# Side-chain replacements in a minibinder for a Desulfomicrobium cupin

The target is the Cupin 2 conserved barrel domain protein from Desulfomicrobium.

Target sequence: MITKNDDTAWHELIPGISVSTLVHGDKTLMARFELKEHSFLPVHSHMHEQTGYLVSGHMTMTIGTQEHHFGPGDSWCIAPGVEHGAVIHETCLAIEVFSPVREDYLPYLPAKK

Starting binder sequence: LKQLSDEEGEEALRYIVENKDKPDEVAELLFSRHADIPKEFSPEEQVYFLLSLVRMYVRSERMREKIREEMKKYPDYAKRI

Co-folded model of the target and the binder:
């Protein structure tokens, strides 16, 4: 599976937080997130392991009980079941990979041509 | 970001619950940061939002669990995340 950027679309999950599912295989799903400035990603957890990379923007993420300040080029790994949330200081663009595949994010794939 | 003591967390929790009808005033008073409550949120979703924000800043697991129990009374808009 390949996805061209022009075929992607944004889907709002909650106000200020949008997702676009880019690609997935049998074991991993890659999504792109836009997190608007002054938005808040509420504390949540899931059993999917999550790795992320910040393309642009600035945010403070709480992972478990620890606070981390992220800027462009920074990366993170969130183990299954670990609670995490974020405060967005400057609009962020992030790439995140989930394993296993987040089936609830499959509807956010590009529309079939 | 500031870390809240158990006493500060208890006060914040109580203040949010007691002032459900004026969430913008609660947000201004309790958070020294700009935390814009989405206009699309129902009053119950606004309470969940404020509680989730406080939960992020409390120091102790006891307070995090106490706030989590209160959050169960309101719609979990973050479920989609």
């Amino acid at each position: 599976m390949i996805t061209k950027n022009d075929d992607t679309a944004w889907h709002e999950l909650i106000p200020g937080i949008s997702v676009s599912t880019l690609v997935h295989g049998d074991k991993t799903l890659m999504a792109r997130f836009e997190l608007k400035e002054h938005s808040f990603l509420p504390v949540h957890s899931h059993m999917h392991e999550q790795t992320g990379y910040l393309v642009s923007g600035h945010m403070t993420m709480t992972i478990g009980t620890q606070e981390h300040h992220f800027g462009p080029g920074d990366s993170w790994c969130i183990a299954p079941g670990v609670e995490h949330g974020a405060v967005i200081h400057e609009t962020c663009l992030a790439i995140e990979v989930f394993s296993p595949v987040r089936e609830d994010y499959l509807p956010y794939l590009p529309a079939k041509k | 970001l500031k870390q809240l003591s158990d006493e500060e967390g208890e006060e914040a929790l109580r203040y949010i619950v007691e002032n459900k009808d004026k969430p913008d005033e609660v947000a201004e008073l309790l958070f020294s940061r700009h935390a814009d409550i989405p206009k699309e949120f129902s009053p119950e979703e606004q309470v969940y939002f404020l509680l989730s924000l406080v939960r992020m800043y409390v120091r102790s697991e006891r307070m995090r669990e106490k706030i989590r129990e209160e959050m169960k009374k309101y719609p979990d808009y973050a479920k989609r995340i």

Every structure and binding outcome described here is a computational prediction, not a measurement.

## D36T+M56E

After D36T+M56E, the predicted affinity is lower, and the starting sequence remains the working design. There, binder Asp36 rests against target His38, and binder Met56 lies among target Phe40, Val43, Thr62, Gly85 and Ala86. A charged glutamate plausibly suits this largely nonpolar patch poorly, but the mutant cannot be placed reliably and either replacement could be responsible.

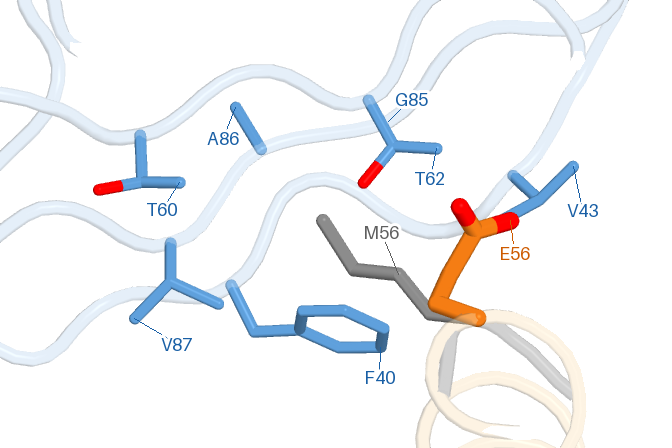
M56E overlaid on the earlier pose, with the old side chain gray, the new one orange and target residues, including Phe40, Val43 and Thr62, blue. The close-ups each come from a single predicted structure, whose polar contacts are dashed; only those that persist from model to model count as bonds in the text.

## L1N+A78T

If the binder takes on L1N+A78T, its engagement will likely be preserved. Asn1 gives up the leucine's contacts with target Thr60 and Glu67, while Thr78 meets target Pro42 as alanine does. The N-terminal packing therefore seems dispensable. Neither replacement is kept.

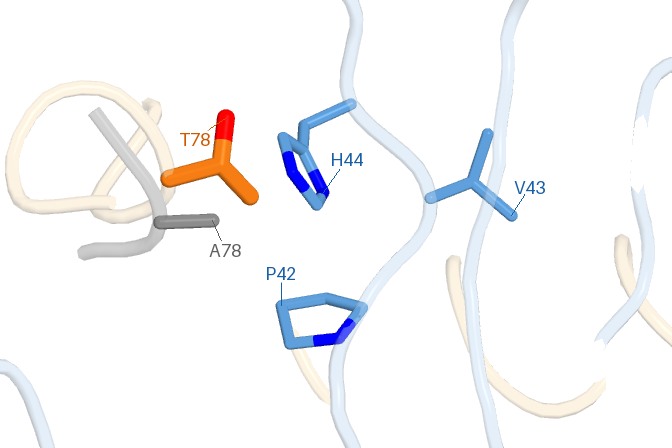
A78T beside target Pro42, Val43 and His44.

## S52E+R55L

Mutant S52E+R55L has lower predicted affinity than the working design and is set aside. Binder Ser52 normally touches target Phe40 and hydrogen-bonds to the Val43 backbone, while binder Arg55 forms a salt bridge with target Glu83. The mutant's pose is uncertain, and the effects of adding one charge and removing another cannot be separated.

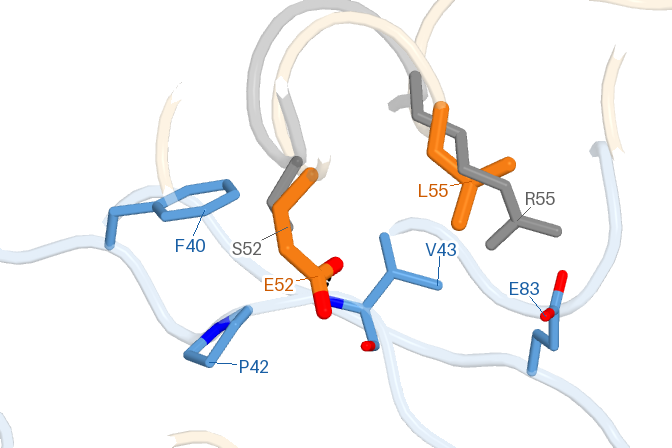
S52E+R55L with target Phe40, Pro42, Val43 and Glu83.

## S52W

After S52W alone, the computed affinity is lower, so serine stays. No dependable pose emerges, but tryptophan is probably too bulky for a position where a small hydroxyl reaches the backbone of target Val43.

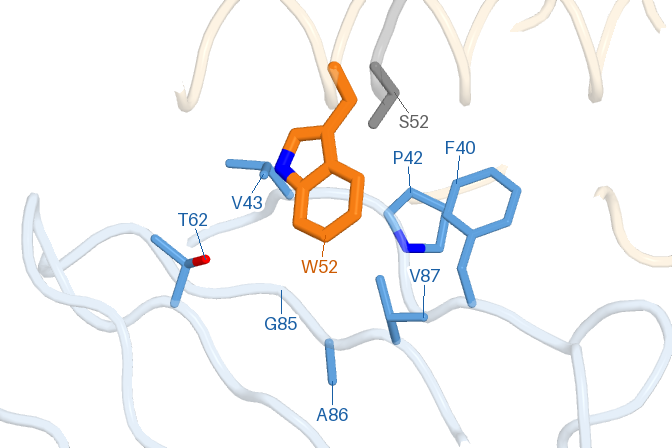
S52W among target residues including Phe40, Pro42 and Val43.

## L53V+I81Q

With L53V+I81Q, engagement is expected to be impaired, and the pair is dropped. In the working design, Leu53 contacts target Phe40. The binder's terminal Ile81 nestles among target Ile14, Leu41, Pro42 and His44, its backbone hydrogen-bonded to target Arg102 and Tyr105. Shortening one side chain and making the other polar could each cost hydrophobic packing, though no reliable model confirms this.

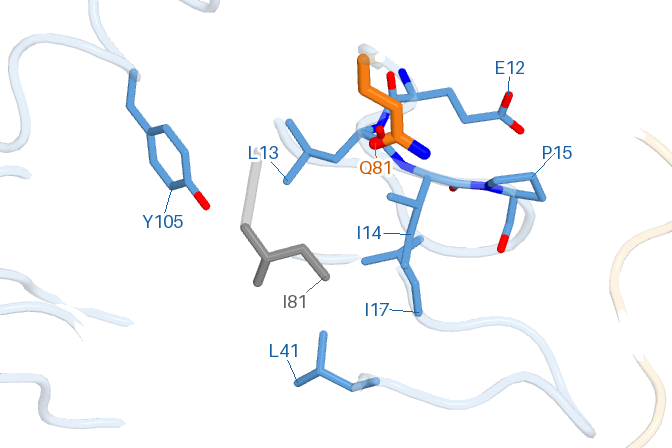
I81Q overlaid on the earlier pose, near target Ile14, Leu41 and Tyr105.

## M56Y+I81H

Mutant M56Y+I81H falls below the working design in predicted affinity and is not retained. Rings replace both the flexible methionine beside target Val43 and the branched isoleucine beside target Leu41. Either may fit its site poorly, but the binding geometry is unresolved.

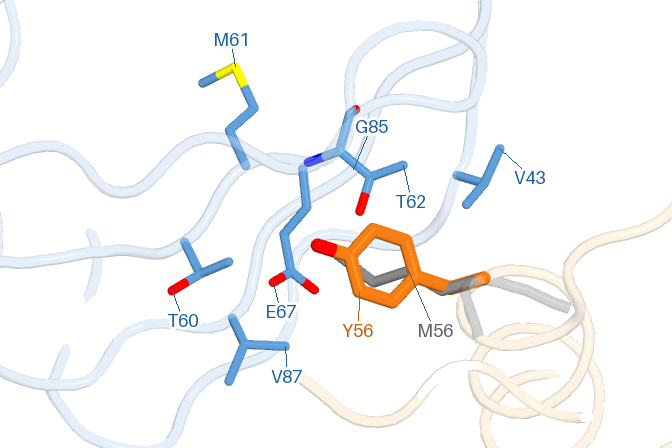
M56Y superimposed on the earlier pose, near target Val43, Thr62 and Gly85.

## M56Y+Y57M

After M56Y+Y57M, the modelled affinity is lower, and the working design stands. Binder Tyr57 only grazes target Val87, so losing the well-packed Met56 is the likelier cause. This remains an inference, since the mutant has no trustworthy pose and Met56 is not replaced alone.

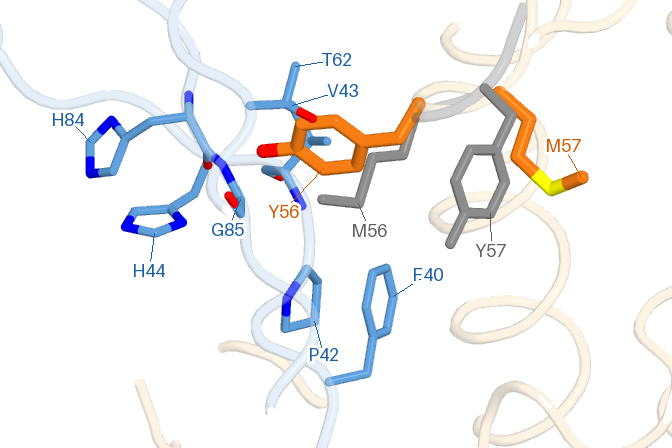
M56Y+Y57M laid onto the earlier pose, with target Phe40, Val43 and Thr62.

## F49L+Y77V

If the binder takes on F49L+Y77V, its engagement is predicted to be greatly enhanced, and this mutant becomes the working design. In helix 4, Leu49 keeps the phenylalanine's contact with target Phe40 and adds Pro42. Loop residue Val77 merely brushes target Ile14, whereas tyrosine lies against both Ile14 and Pro42.

Elsewhere, binder Ala35 and Ile37 gain contact with target Phe40 as binder Ser52 and Met56 lose it. Binder Phe41 reaches target Ile14, and binder Ala78 leaves target Pro42. Smaller side chains may let the binder settle differently, although neither replacement can be credited alone.

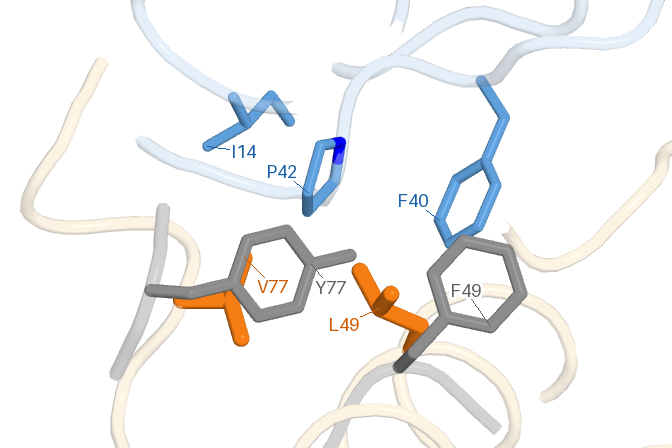
F49L+Y77V with target Ile14, Phe40 and Pro42.

## R55L+Y57R

Mutant R55L+Y57R has far higher predicted affinity than the working design, and both replacements are carried forward. Leu55 trades the salt bridge to target Glu83 for packing against Val43, while Arg57 loses the tyrosine's glancing contacts with target Glu67 and Val87. Binder Met56 gains target Thr62, and target Thr65 receives a backbone hydrogen bond from binder Arg59 and packing from binder Arg64.

The salt bridge at position 55 thus appears expendable. This casts suspicion on S52E in the earlier S52E+R55L mutant, although the surrounding sequence differs.

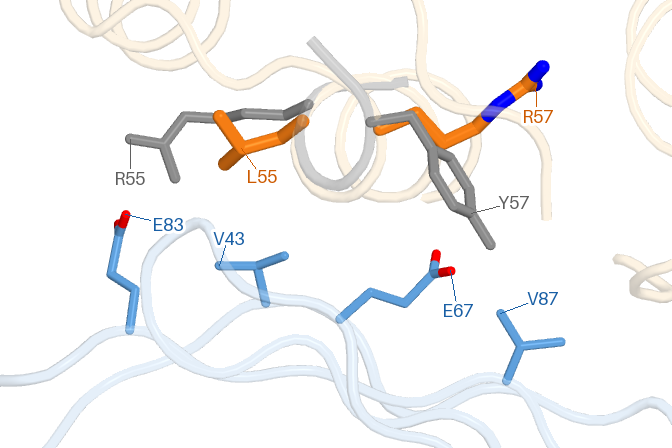
R55L+Y57R with target Val43, Glu67, Glu83 and Val87.

## P38L

After P38L, the predicted affinity is higher, and the replacement joins the working design. Proline at this helix 3 position contacts target Pro15, whereas leucine lies against target Phe40. Binder His34 now packs against target Phe40 and Val87 and hydrogen-bonds to the His38 backbone. In exchange, binder Ala35 leaves target Phe40, and binder Asp36 loses its packing and backbone hydrogen bond with target His38. Better burial of the Phe40 ring may outweigh these losses.

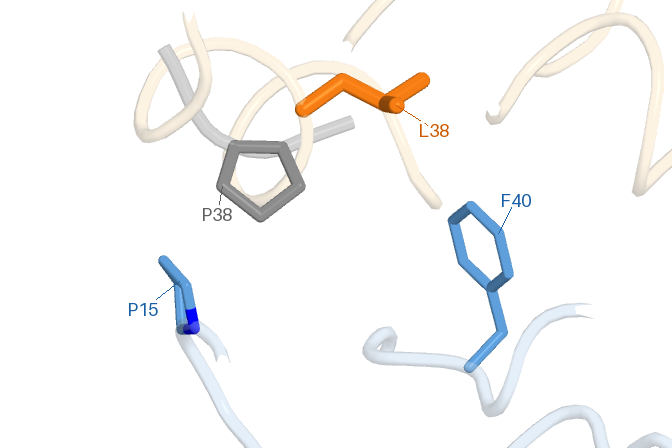
P38L with target Pro15 and Phe40.

## R33Y

With R33Y, engagement is expected to be impaired, so Arg33 stays in helix 3. Arginine skims target His38, and tyrosine adds only a faint touch on Val87. Binder Ile81 meanwhile loses target Pro42, which may matter, but the local contacts do not explain the decline.

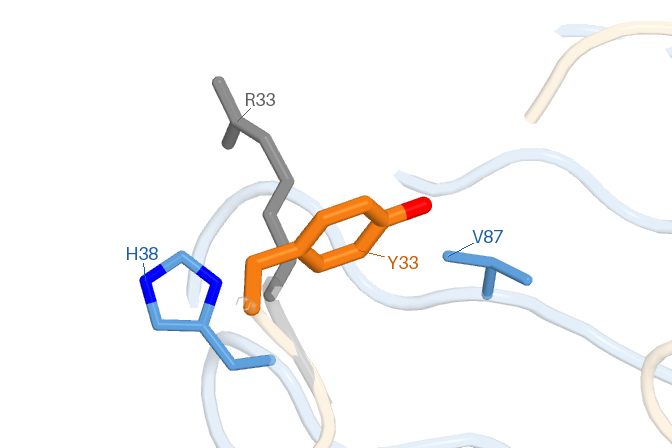
R33Y beside target His38 and Val87.

## H34Q+I81V

Mutant H34Q+I81V is similar to the working design in predicted affinity and is not adopted. Gln34 holds target Phe40 but loses Val87 and the hydrogen bond to His38, while binder Ile37 gains contact with Phe40. Val81 loses target Pro42 yet keeps Ile14, Leu41, His44 and the backbone hydrogen bonds. A smaller aliphatic residue seems adequate at the C-terminus.

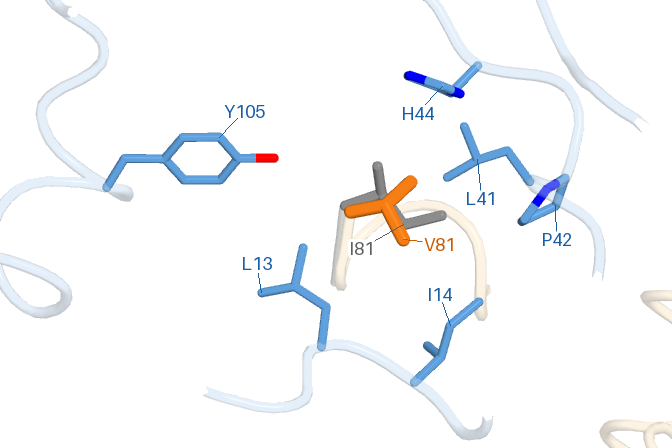
I81V among target Ile14, Leu41, Pro42, His44 and Tyr105.

## L1M+L50M

After L1M+L50M, the computed affinity is about the same, and both leucines stay. Met1 retains target Glu67 and Val87 but not Thr60, and binder His34 loses target Val87. Binder position 50 makes no lasting target contact with either side chain, consistent with tolerance of a conservative change.

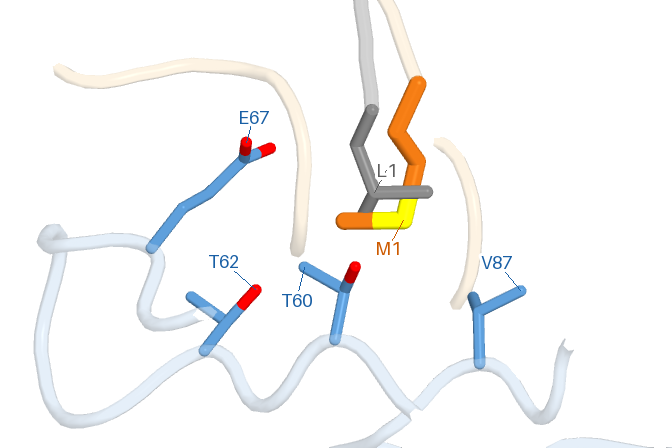
L1M near target Thr60, Thr62, Glu67 and Val87.

## L49I

If the binder takes on L49I, its engagement is predicted to be severely impaired, so leucine is retained. Isoleucine keeps target Phe40 but misses Pro42. Binder His34 loses target Val87 and its hydrogen bond to His38, and binder Ile37 shifts from target Pro15 to Phe40. New contacts from binder Tyr48 to target Pro42 and the Val43 backbone do not compensate. Because the two residues are isomers, shape is the likely cause: branching next to the backbone may alter how helix 4 sits.

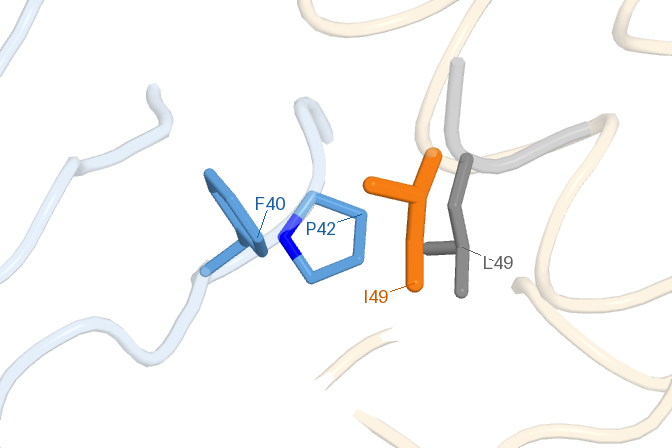
L49I with target Phe40 and Pro42.

## R68H

Mutant R68H roughly matches the working design in predicted affinity and is not carried forward. In helix 5, histidine substitutes a hydrogen bond for arginine's salt bridge to target Glu83, suggesting that a polar partner suffices. Binder Leu1 also gains a backbone hydrogen bond to target Glu67, and binder Ile81 reaches target Leu13.

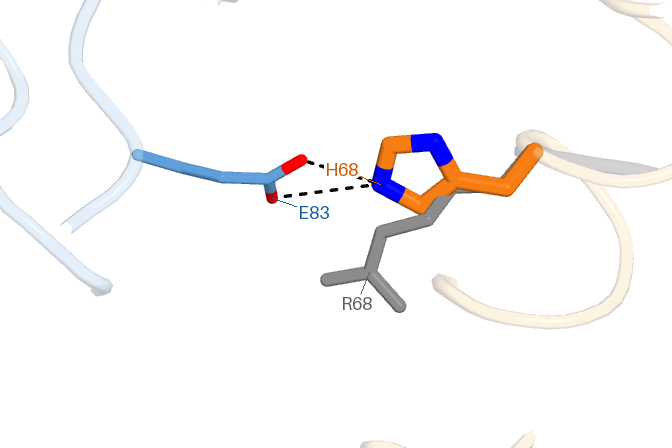
R68H beside target Glu83.

## L53F+A78I

After L53F+A78I, the modelled affinity is far lower, and the pair is discarded. Phe53 adds target Val87 to the existing Phe40 contact, while binder His34 leaves Val87 and packs against target His38. Ile78 meets target His44, whereas the working design's alanine is back against Pro42. Either larger side chain may crowd the interface, but their effects are not separated.

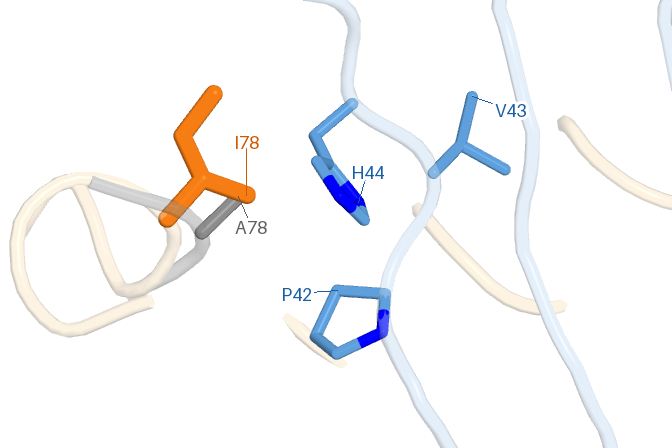
A78I near target Pro42, Val43 and His44.

## S52D

With S52D, engagement is expected to be strongly impaired, and serine remains. Aspartate preserves the contact with target Pro42 and the hydrogen bond to the Val43 backbone, and also packs against Val43. Binder Met56 gains target Val87, but binder His34, Arg64 and Ala78 lose target Val87, Thr65 and Pro42, respectively. Burying a larger, charged group is probably costly, and the glutamate and tryptophan mutants likewise suggest a site suited to a small, neutral residue.

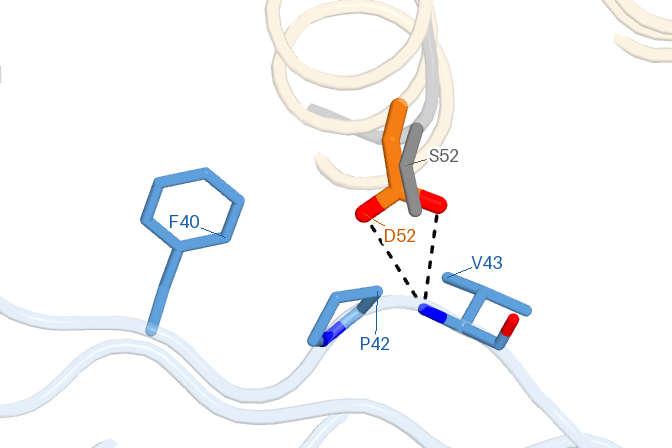
S52D with target Phe40, Pro42 and Val43.

## P38L+F49L+R55L+Y57R+Y77V

The best design overall combines F49L+Y77V, R55L+Y57R and P38L. It has a confidently modelled interface and is predicted to bind far better than the starting sequence.

Final binder sequence: LKQLSDEEGEEALRYIVENKDKPDEVAELLFSRHADILKEFSPEEQVYLLLSLVLMRVRSERMREKIREEMKKYPDVAKRI

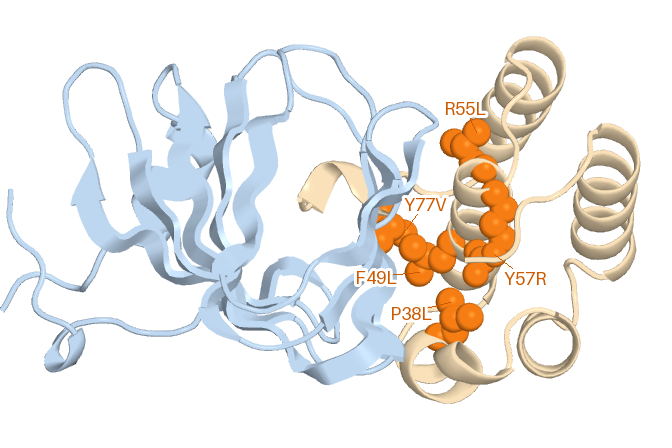
The final complex, with the target pale blue, the binder pale orange and the side chains that differ from the start as orange spheres.

## What the target wants from a binder

The predictions favor aliphatic side chains of moderate size over the target stretch from Phe40 to Val43. Binder Leu38, Leu49 and Leu53 cover target Phe40, with Leu49 also reaching Pro42, while binder Leu55 and Met56 meet target Val43. Among them, binder position 52 is best left as serine, hydrogen-bonded to the target backbone. Binder Ile37 and Phe41 extend the packing to target Pro15, and isoleucine or valine at binder position 81 fills the site formed by target Ile14, Leu41 and His44.

The margins appear more tolerant. Binder position 68 accepts arginine or histidine opposite target Glu83, position 34 accepts histidine or glutamine, and position 1 varies with little predicted effect.

The predictions disfavor acidic or bulky residues at binder position 52, isoleucine at 49 and tyrosine at 33. On the weaker evidence of paired replacements, they also argue against glutamate or tyrosine at 56, glutamine or histidine at 81, and enlarging 53 and 78 together.